# Editing a nanobody against dCTP deaminase

The target is dCTP deaminase, an enzyme that converts dCTP to dUTP, and the sequence may cover just one domain. The site is largely loops and strands, with many acidic side chains. The binder is a 113-residue nanobody. All structures and binding effects here are a model's best guesses, and none has been measured.

Target: MVASTDVLDGIVHEPTQTEGRGVDLTVSEVYEITGPGRVDFGGGELEAAELSPHESGKRNADDDYEWWTLDAGQYLLEYNESIAAEAATVTLQTRDELLARGAFHPTLRLTTLDRVPLSVGGAGLTLKENARVSTVVDIER

Starting nanobody: QVQLQESGGGLVQPGGSLRLSCAASGTIRRNSLMGWYRQAPGKERELVASIAGPIYTNYAESVEGRFTISRDNVKNTLYLQMNSLKPEDTAMYYCRDFKTDSWGQGTQVTVSS

Modelled complex:
């Protein structure tokens, strides 16, 4: 088994999330950036951007799941999963299936799974609740 | 921001059944990841089962085949059906909402003859 169960908390469905080249992470929320933040040199004048949850909706009235319909733009992803192990560092890449559909985020080395930016291309993107959107490709302890 | 309240615990004989409920209030996204944990005296709190949406479930090996997690998004309630109970299942059972890292106060399950 991939070492994900040792360092990740909140796995939605382990067999599905581990079927590829790493551990796929799942989206719990998508945020729009509705107001600017501020970044400084010294740290004392940092200001967070204003965020608003992007609304989801059903594609069909009887569906049990909702979808985010995203126009081209910049968003933040929030995951179901978190890093549980102390001092673990993960390398996180955009899931290949997301890249193939015109969205991406940077490859990141992280000790916490805070919100991650997502850039959505000109054709937009539809994401299902708990869609697999990123892949942990390496874990250092 | 989310308040969770467990109920349905009690004293039961080995081989018996119980159904735990976790009523949630506050802001909860439909089909968010939720779960049941348990903590026996002197042991660490452990994940028993989790569910995201109607079909994605995970179970600890020790309870697989005996316990069933489910949720009712209309009633905003999480359930744990516990069958074929064993003395080893004796513990305080807690409901968790993973997104907010919110926990209930717990409900005691005691399995003894």
């Amino acid at each position: 088994m991939v070492a994900s169960t040792d360092v990740l908390d909140g796995i939605v469905h382990e067999p599905t999330q581990t079927e590829g080249r790493g551990v796929d992470l799942t989206v719990s929320e998508v945020y729009e950036i509705t107001g600017p933040g501020r970044v400084d040199f010294g740290g004392g004048e940092l200001e967070a951007a204003e965020l608003s949850p992007h609304e989801s909706g059903k594609r069909n009235a009887d569906d049990d799941y909702e979808w985010w319909t995203l126009d081209a733009g910049q968003y933040l992803l929030e995951y179901n999963e978190s890093i549980a192990a102390e001092a673990a560092t993960v390398t996180l890449q955009t899931r290949d299936e997301l890249l193939a559909r015109g969205a991406f985020h940077p490859t990141l080395r992280l000790t916490t799974l805070d919100r991650v930016p997502l850039s959505v291309g000109g054709a937009g993107l539809t994401l299902k609740e708990n869609a697999r959107v990123s892949t942990v490709v390496d874990i250092e302890r | 921001q989310v308040q969770l309240q467990e109920s349905g615990g009690g004293l039961v004989q080995p081989g018996g059944s119980l159904r735990l409920s976790c009523a949630a209030s506050g802001t909860i996204r439909r089909n968010s990841l939720m779960g049941w944990y348990r903590q026996a005296p002197g042991k660490e709190r452990e994940l028993v089962a989790s569910i995201a949406g109607p079909i994605y479930t995970n179970y600890a090996e020790s309870v697989e085949g005996r316990f069933t997690i489910s949720r009712d998004n209309v009633k905003n309630t999480l359930y744990l059906q516990m069958n074929s109970l064993k003395p080893e299942d004796t513990a305080m059972y807690y409901c968790r909402d993973f997104k907010t890292d919110s926990w209930g106060q717990g409900t005691q399950v005691t399995v003894s003859s």

Numbering is sequential along each chain rather than by an antibody scheme. Edits are always in the nanobody, and "the parent" is the best design so far.

## Trial 1: N31D, T57F

In CDR1, N31 hydrogen-bonds to target E129 and the backbone of D64, and through its own backbone to N130. T57, in CDR2, only grazes target H13.

Computed binding goes down sharply, with no reliable pose. An aspartate beside two acidic residues probably suffers repulsion, though the bulky phenylalanine could also contribute.

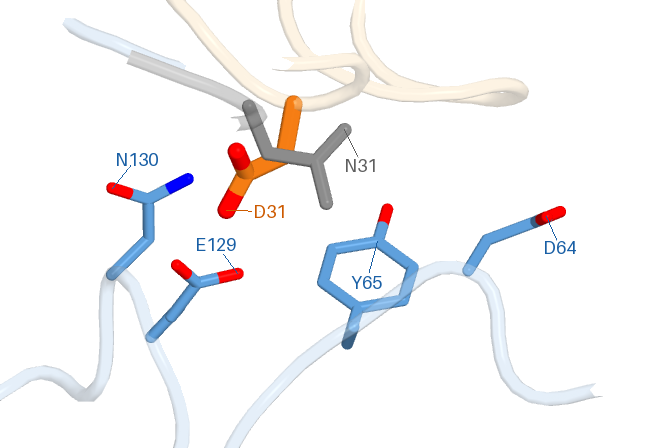
N31D near target D64, Y65, E129 and N130, with the old side chain gray, the new one orange and the target blue. These views use one predicted model apiece and draw its polar contacts as dashes; the text goes by what most predictions agree on, which may be fewer bonds.

## Trial 2: R29S, L33Y, P54S

R29 (CDR1) forms a salt bridge with target E29, hydrogen-bonds to S28 and S56, and rests on W68. L33 (CDR1) lies against target G10 and V12, and P54 (CDR2) against Y65.

The combination is predicted to be neutral, so the parent stays. In a shifted pose, S29 hydrogen-bonds to target E29 and S54 to E129, while Y33 adds target N80 and the I11 backbone. These gains may simply offset the lost salt bridge and two hydrogen bonds lost by binder N31.

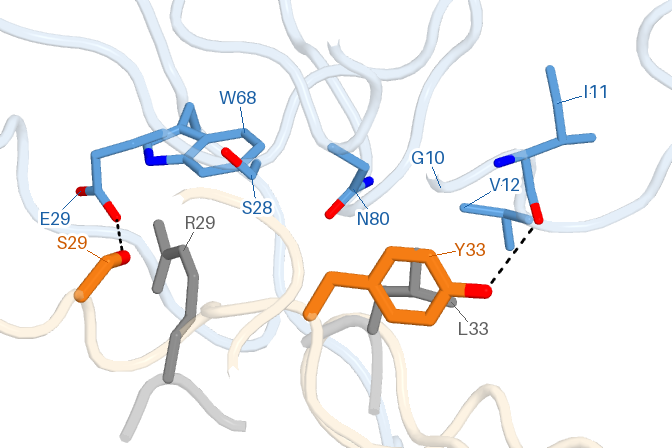
L33Y and R29S with target G10, I11, V12, S28, E29, W68 and N80.

## Trial 3: P54D, N58H

P54 touches target Y65, and N58 (CDR2) hydrogen-bonds to the backbone of target I11 and V12.

The pair is predicted to be strongly deleterious, and the placement becomes uncertain. Aspartate may be repelled by nearby target D64, and histidine may miss the backbone bonds.

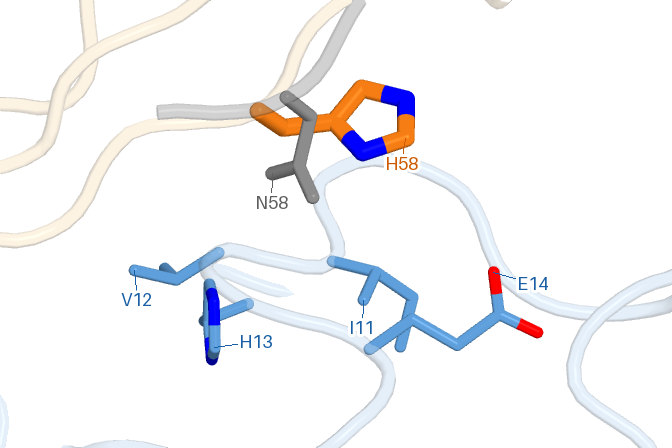
N58H beside target I11, V12, H13 and E14.

## Trial 4: P54E, R96L

Again the proline on target Y65 is replaced, this time along with R96 (CDR3), which ion-pairs with target D9.

The calculation heavily disfavors this variant and finds no dependable pose. Both edits make the binder more negative, which plausibly suits an acidic site poorly.

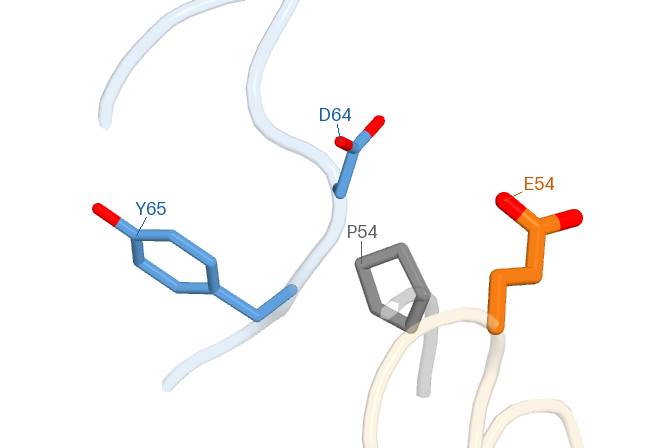
P54E next to target D64 and Y65.

## Trial 5: P54G, N58R, F98P

P54 contacts target Y65, N58 binds the I11 and V12 backbone, and F98 (CDR3) covers G10.

These edits are predicted to impair binding, and no pose is trustworthy. Glycine may loosen CDR2, while proline removes an aromatic face and could distort CDR3. The arginine's own effect cannot be separated out.

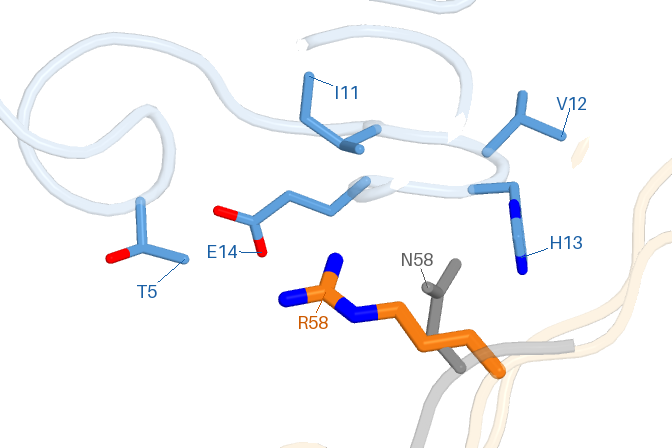
N58R among target T5, I11, V12, H13 and E14.

## Trial 6: Y56F, F98A

Y56 (CDR2) leans on target V12 and H13, and F98 on G10.

The result is computed to be very unfavorable, without a credible pose. Glycine leaves its backbone exposed for a flat ring to cover, which alanine cannot do. That is a likely cause, but the missing tyrosine hydroxyl may matter too.

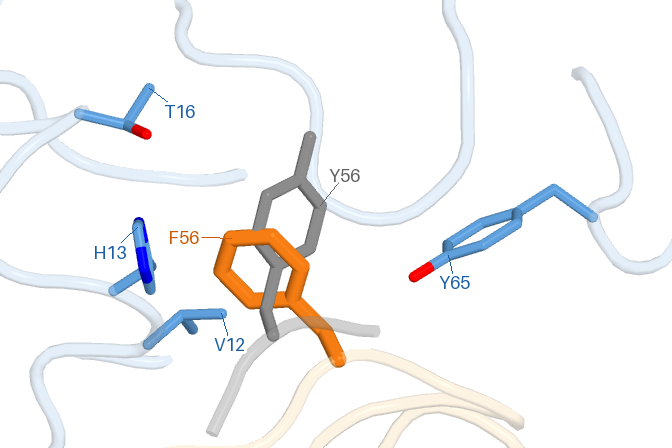
Y56F with target V12, H13, T16 and Y65.

## Trial 7: R30Y, N58R, F98Y

R30 (CDR1) sits near a like charge, target K58. Binder N58 bonds to the target's I11 and V12 backbone, and F98 lies over G10.

Computed binding goes up, and this becomes the parent. Y30 rests on target D64, R58 lies along I11 and forms a salt bridge with E14, and Y98 still covers G10. Binder P54 loses touch with target Y65. Trading a repulsion for an ion pair could explain the gain, though no single edit can be credited.

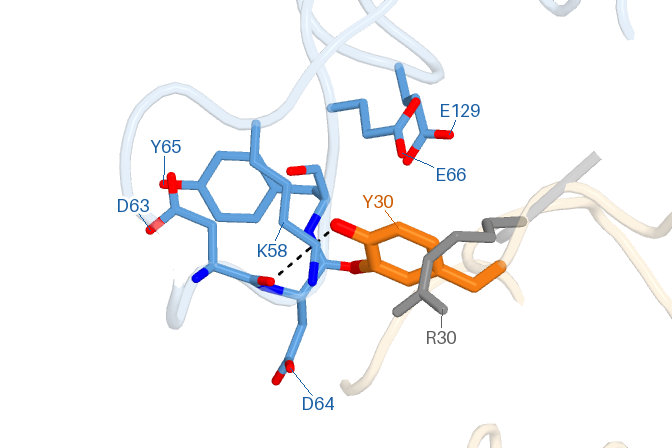
R30Y amid target K58, D63, D64, Y65, E66 and E129.

## Trial 8: R29S, L33G, T57S

R29 now pairs with target E29 and E129 and hydrogen-bonds to S56. L33 contacts target G10, V12 and N80, while T57 just brushes H13.

Binding is predicted to be severely impaired, with no settled pose. R29S was tolerated alongside a large residue at 33 in trial 2, so the hollow left by glycine is a suspect, perhaps compounded by the lost salt bridges.

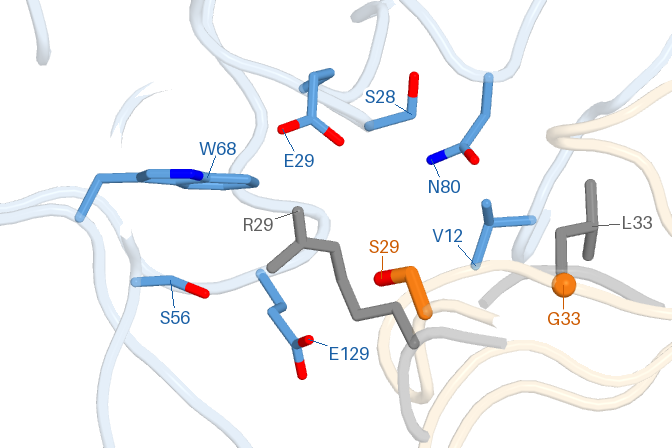
R29S and L33G, laid onto the parent's pose, with target V12, S28, E29, S56, W68, N80 and E129.

## Trial 9: N31Q

N31 hydrogen-bonds to target D64, E129 and N130, and sits against Y65 and E129.

This edit is predicted to be beneficial and is carried forward. Q31 keeps most of those contacts but drops the hydrogen bond to target E129, and binder L33 leaves target N80. The contacts do not explain the gain, although a longer amide might fit with less strain.

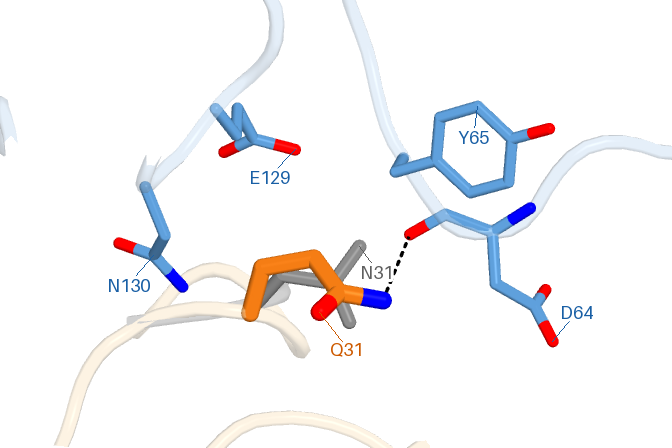
N31Q with target D64, Y65, E129 and N130.

## Trial 10: L33M, Y98S

Both L33 and Y98 press on target G10, and L33 also touches V12.

Computed binding goes down steeply, and the pose is no longer reliable. As in trial 6, losing the ring at 98 is a plausible cause, but flexible methionine may also fit less well than leucine.

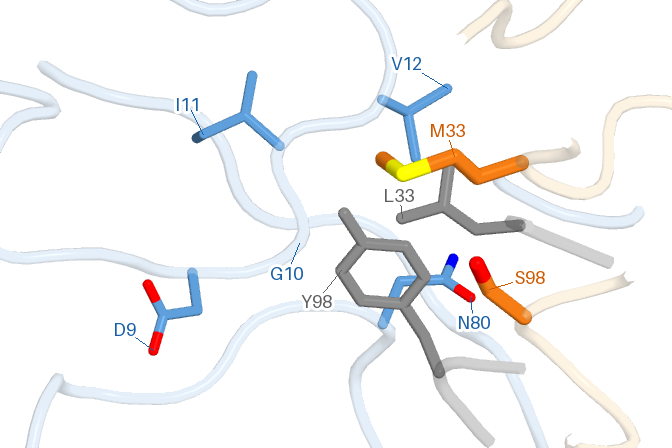
L33M and Y98S around target D9, G10, I11, V12 and N80.

## Trial 11: Y30H

The ring of Y30 rests against target D64.

The calculation disfavors this edit, so the parent is unchanged. Yet H30 hydrogen-bonds to the target's D64 backbone and touches D64, Y65, E66 and E129, and binder L33 regains target N80. More contacts need not mean better predicted binding, and these leave the drop unexplained.

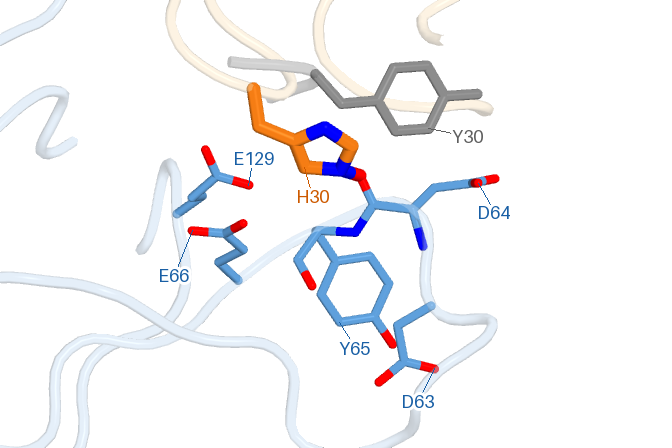
Y30H with target D63, D64, Y65, E66 and E129, the old binder laid onto the new pose.

## Trial 12: R29N, R58K, Y98K

R29 ion-pairs with target E29 and E129, R58 pairs with E14 and lies along I11, and Y98 covers G10.

The set is predicted to be highly deleterious, leaving no convincing pose. Asparagine cannot form salt bridges, and lysine lacks the flat face of arginine or tyrosine. Any of these losses could be responsible.

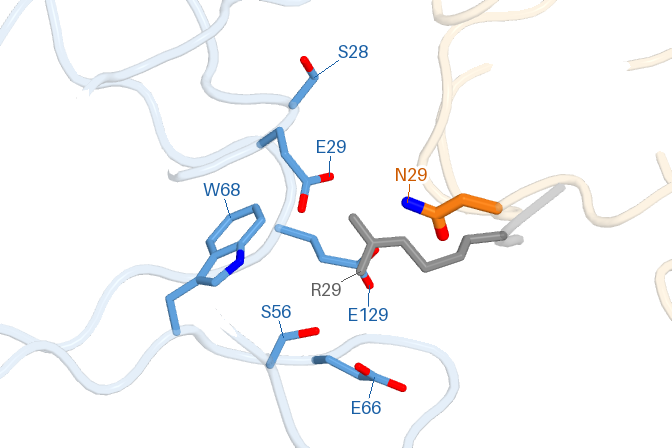
R29N, laid onto the parent's pose, with target S28, E29, S56, E66, W68 and E129.

## Trial 13: L33I, Y56R, R58N

L33 and Y56 both contact target V12, with L33 also on G10 and Y56 on H13. R58 engages target I11 and E14.

This variant is computed to be strongly unfavorable, and its placement is uncertain. It removes the salt bridge to target E14 and probably disturbs the nonpolar packing around V12.

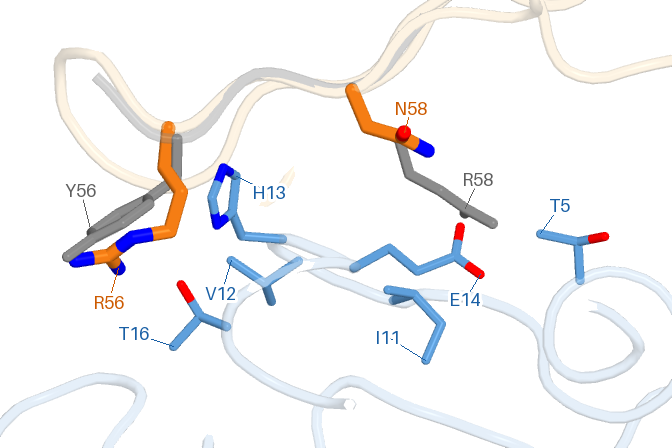
Y56R and R58N, laid onto the parent's pose, with target T5, I11, V12, H13, E14 and T16.

## Trial 14: Y30H, P54K

Y30 lies on target D64, while P54 has no consistent contact in this parent.

Together the edits are predicted to improve binding greatly, and both are kept. The pose shifts: K54 forms a salt bridge with target D64, and H30 hydrogen-bonds to E66 and E129. Binder Q31 leaves target D64 and Y65 to bond with S28 and E29, and binder R29 gives up target E129.

Since Y30H alone was disfavored, the lysine makes the difference here, though it is never tested without histidine. Its attraction to target D64 would also fit the poor predictions for variants with acids at 54.

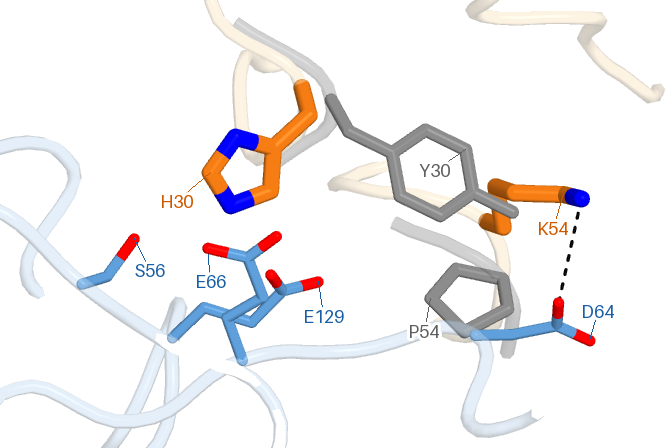
Y30H and P54K with target S56, D64, E66 and E129, the old binder laid onto the new pose.

## Trial 15: Q31N

Q31 hydrogen-bonds to target E29, the S28 backbone and N130, and rests on W68 and E129.

Computed binding goes down, and glutamine stays. N31 holds on to target S28, E129 and N130 but loses E29 and W68, presumably because it is one methylene too short. This agrees with the preference in trial 9.

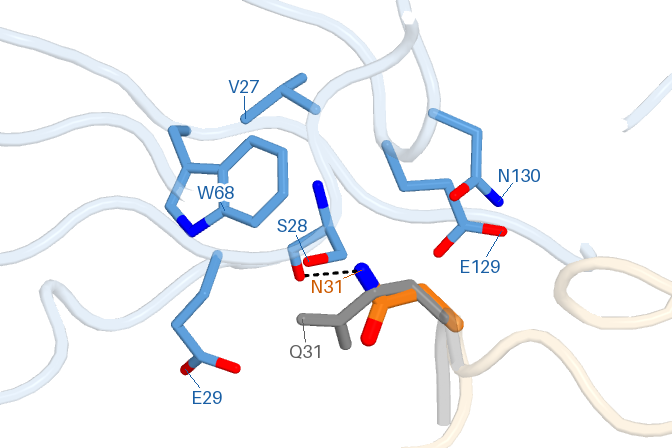
Q31N among target V27, S28, E29, W68, E129 and N130.

## Trial 16: H30S, Q31N, Y98F

H30 hydrogen-bonds to target E66 and E129, Q31 reaches E29 and W68, and Y98 covers G10.

The combination is predicted to be deleterious. S30 hardly reaches target E66, N31 again loses E29 and W68, and F98 lies on D9 and G10. Q31N is unfavorable by itself, so the cost of the other edits, if any, is unclear.

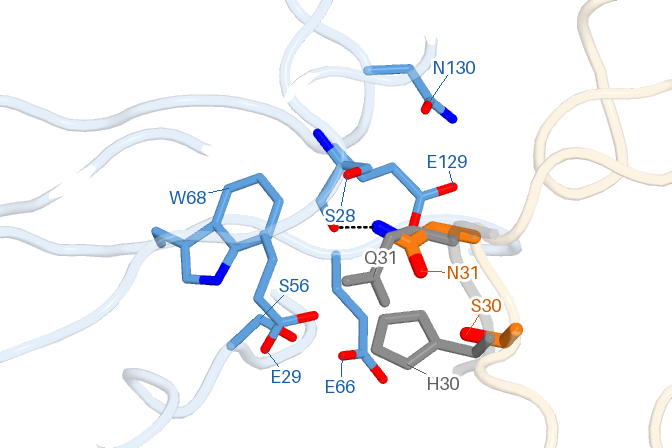
Q31N and H30S with target S28, E29, S56, E66, W68, E129 and N130.

## What this target wants

The best design comes from trial 14 and differs from the start by R30H, N31Q, P54K, N58R and F98Y. Its predicted binding is far better, and its modelled interface is confident.

Final nanobody: QVQLQESGGGLVQPGGSLRLSCAASGTIRHQSLMGWYRQAPGKERELVASIAGKIYTRYAESVEGRFTISRDNVKNTLYLQMNSLKPEDTAMYYCRDYKTDSWGQGTQVTVSS

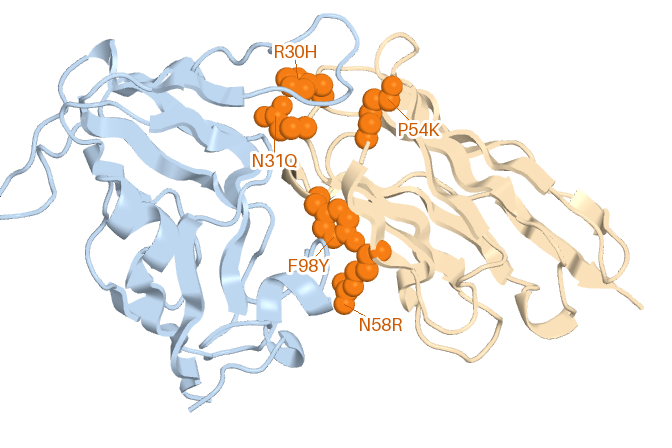
The final complex, with the target pale blue, the binder pale orange and the changed side chains as orange spheres.

The predictions favor positive side chains matched to target acids: binder R29 to E29, K54 to D64, R58 to E14, R96 to D9 and K99 to E78. In CDR1 they prefer glutamine over asparagine at 31, and histidine at 30 when lysine is at 54. They also favor covering target G10 and V12, using binder L33, A52, Y56 and an aromatic ring at 98.

Avoid acids at 31 or 54, a nonaromatic residue at 98, and stripping the side chain at 33. Every such variant is predicted to impair binding, although each carries other edits, so these warnings rest on patterns rather than isolated tests.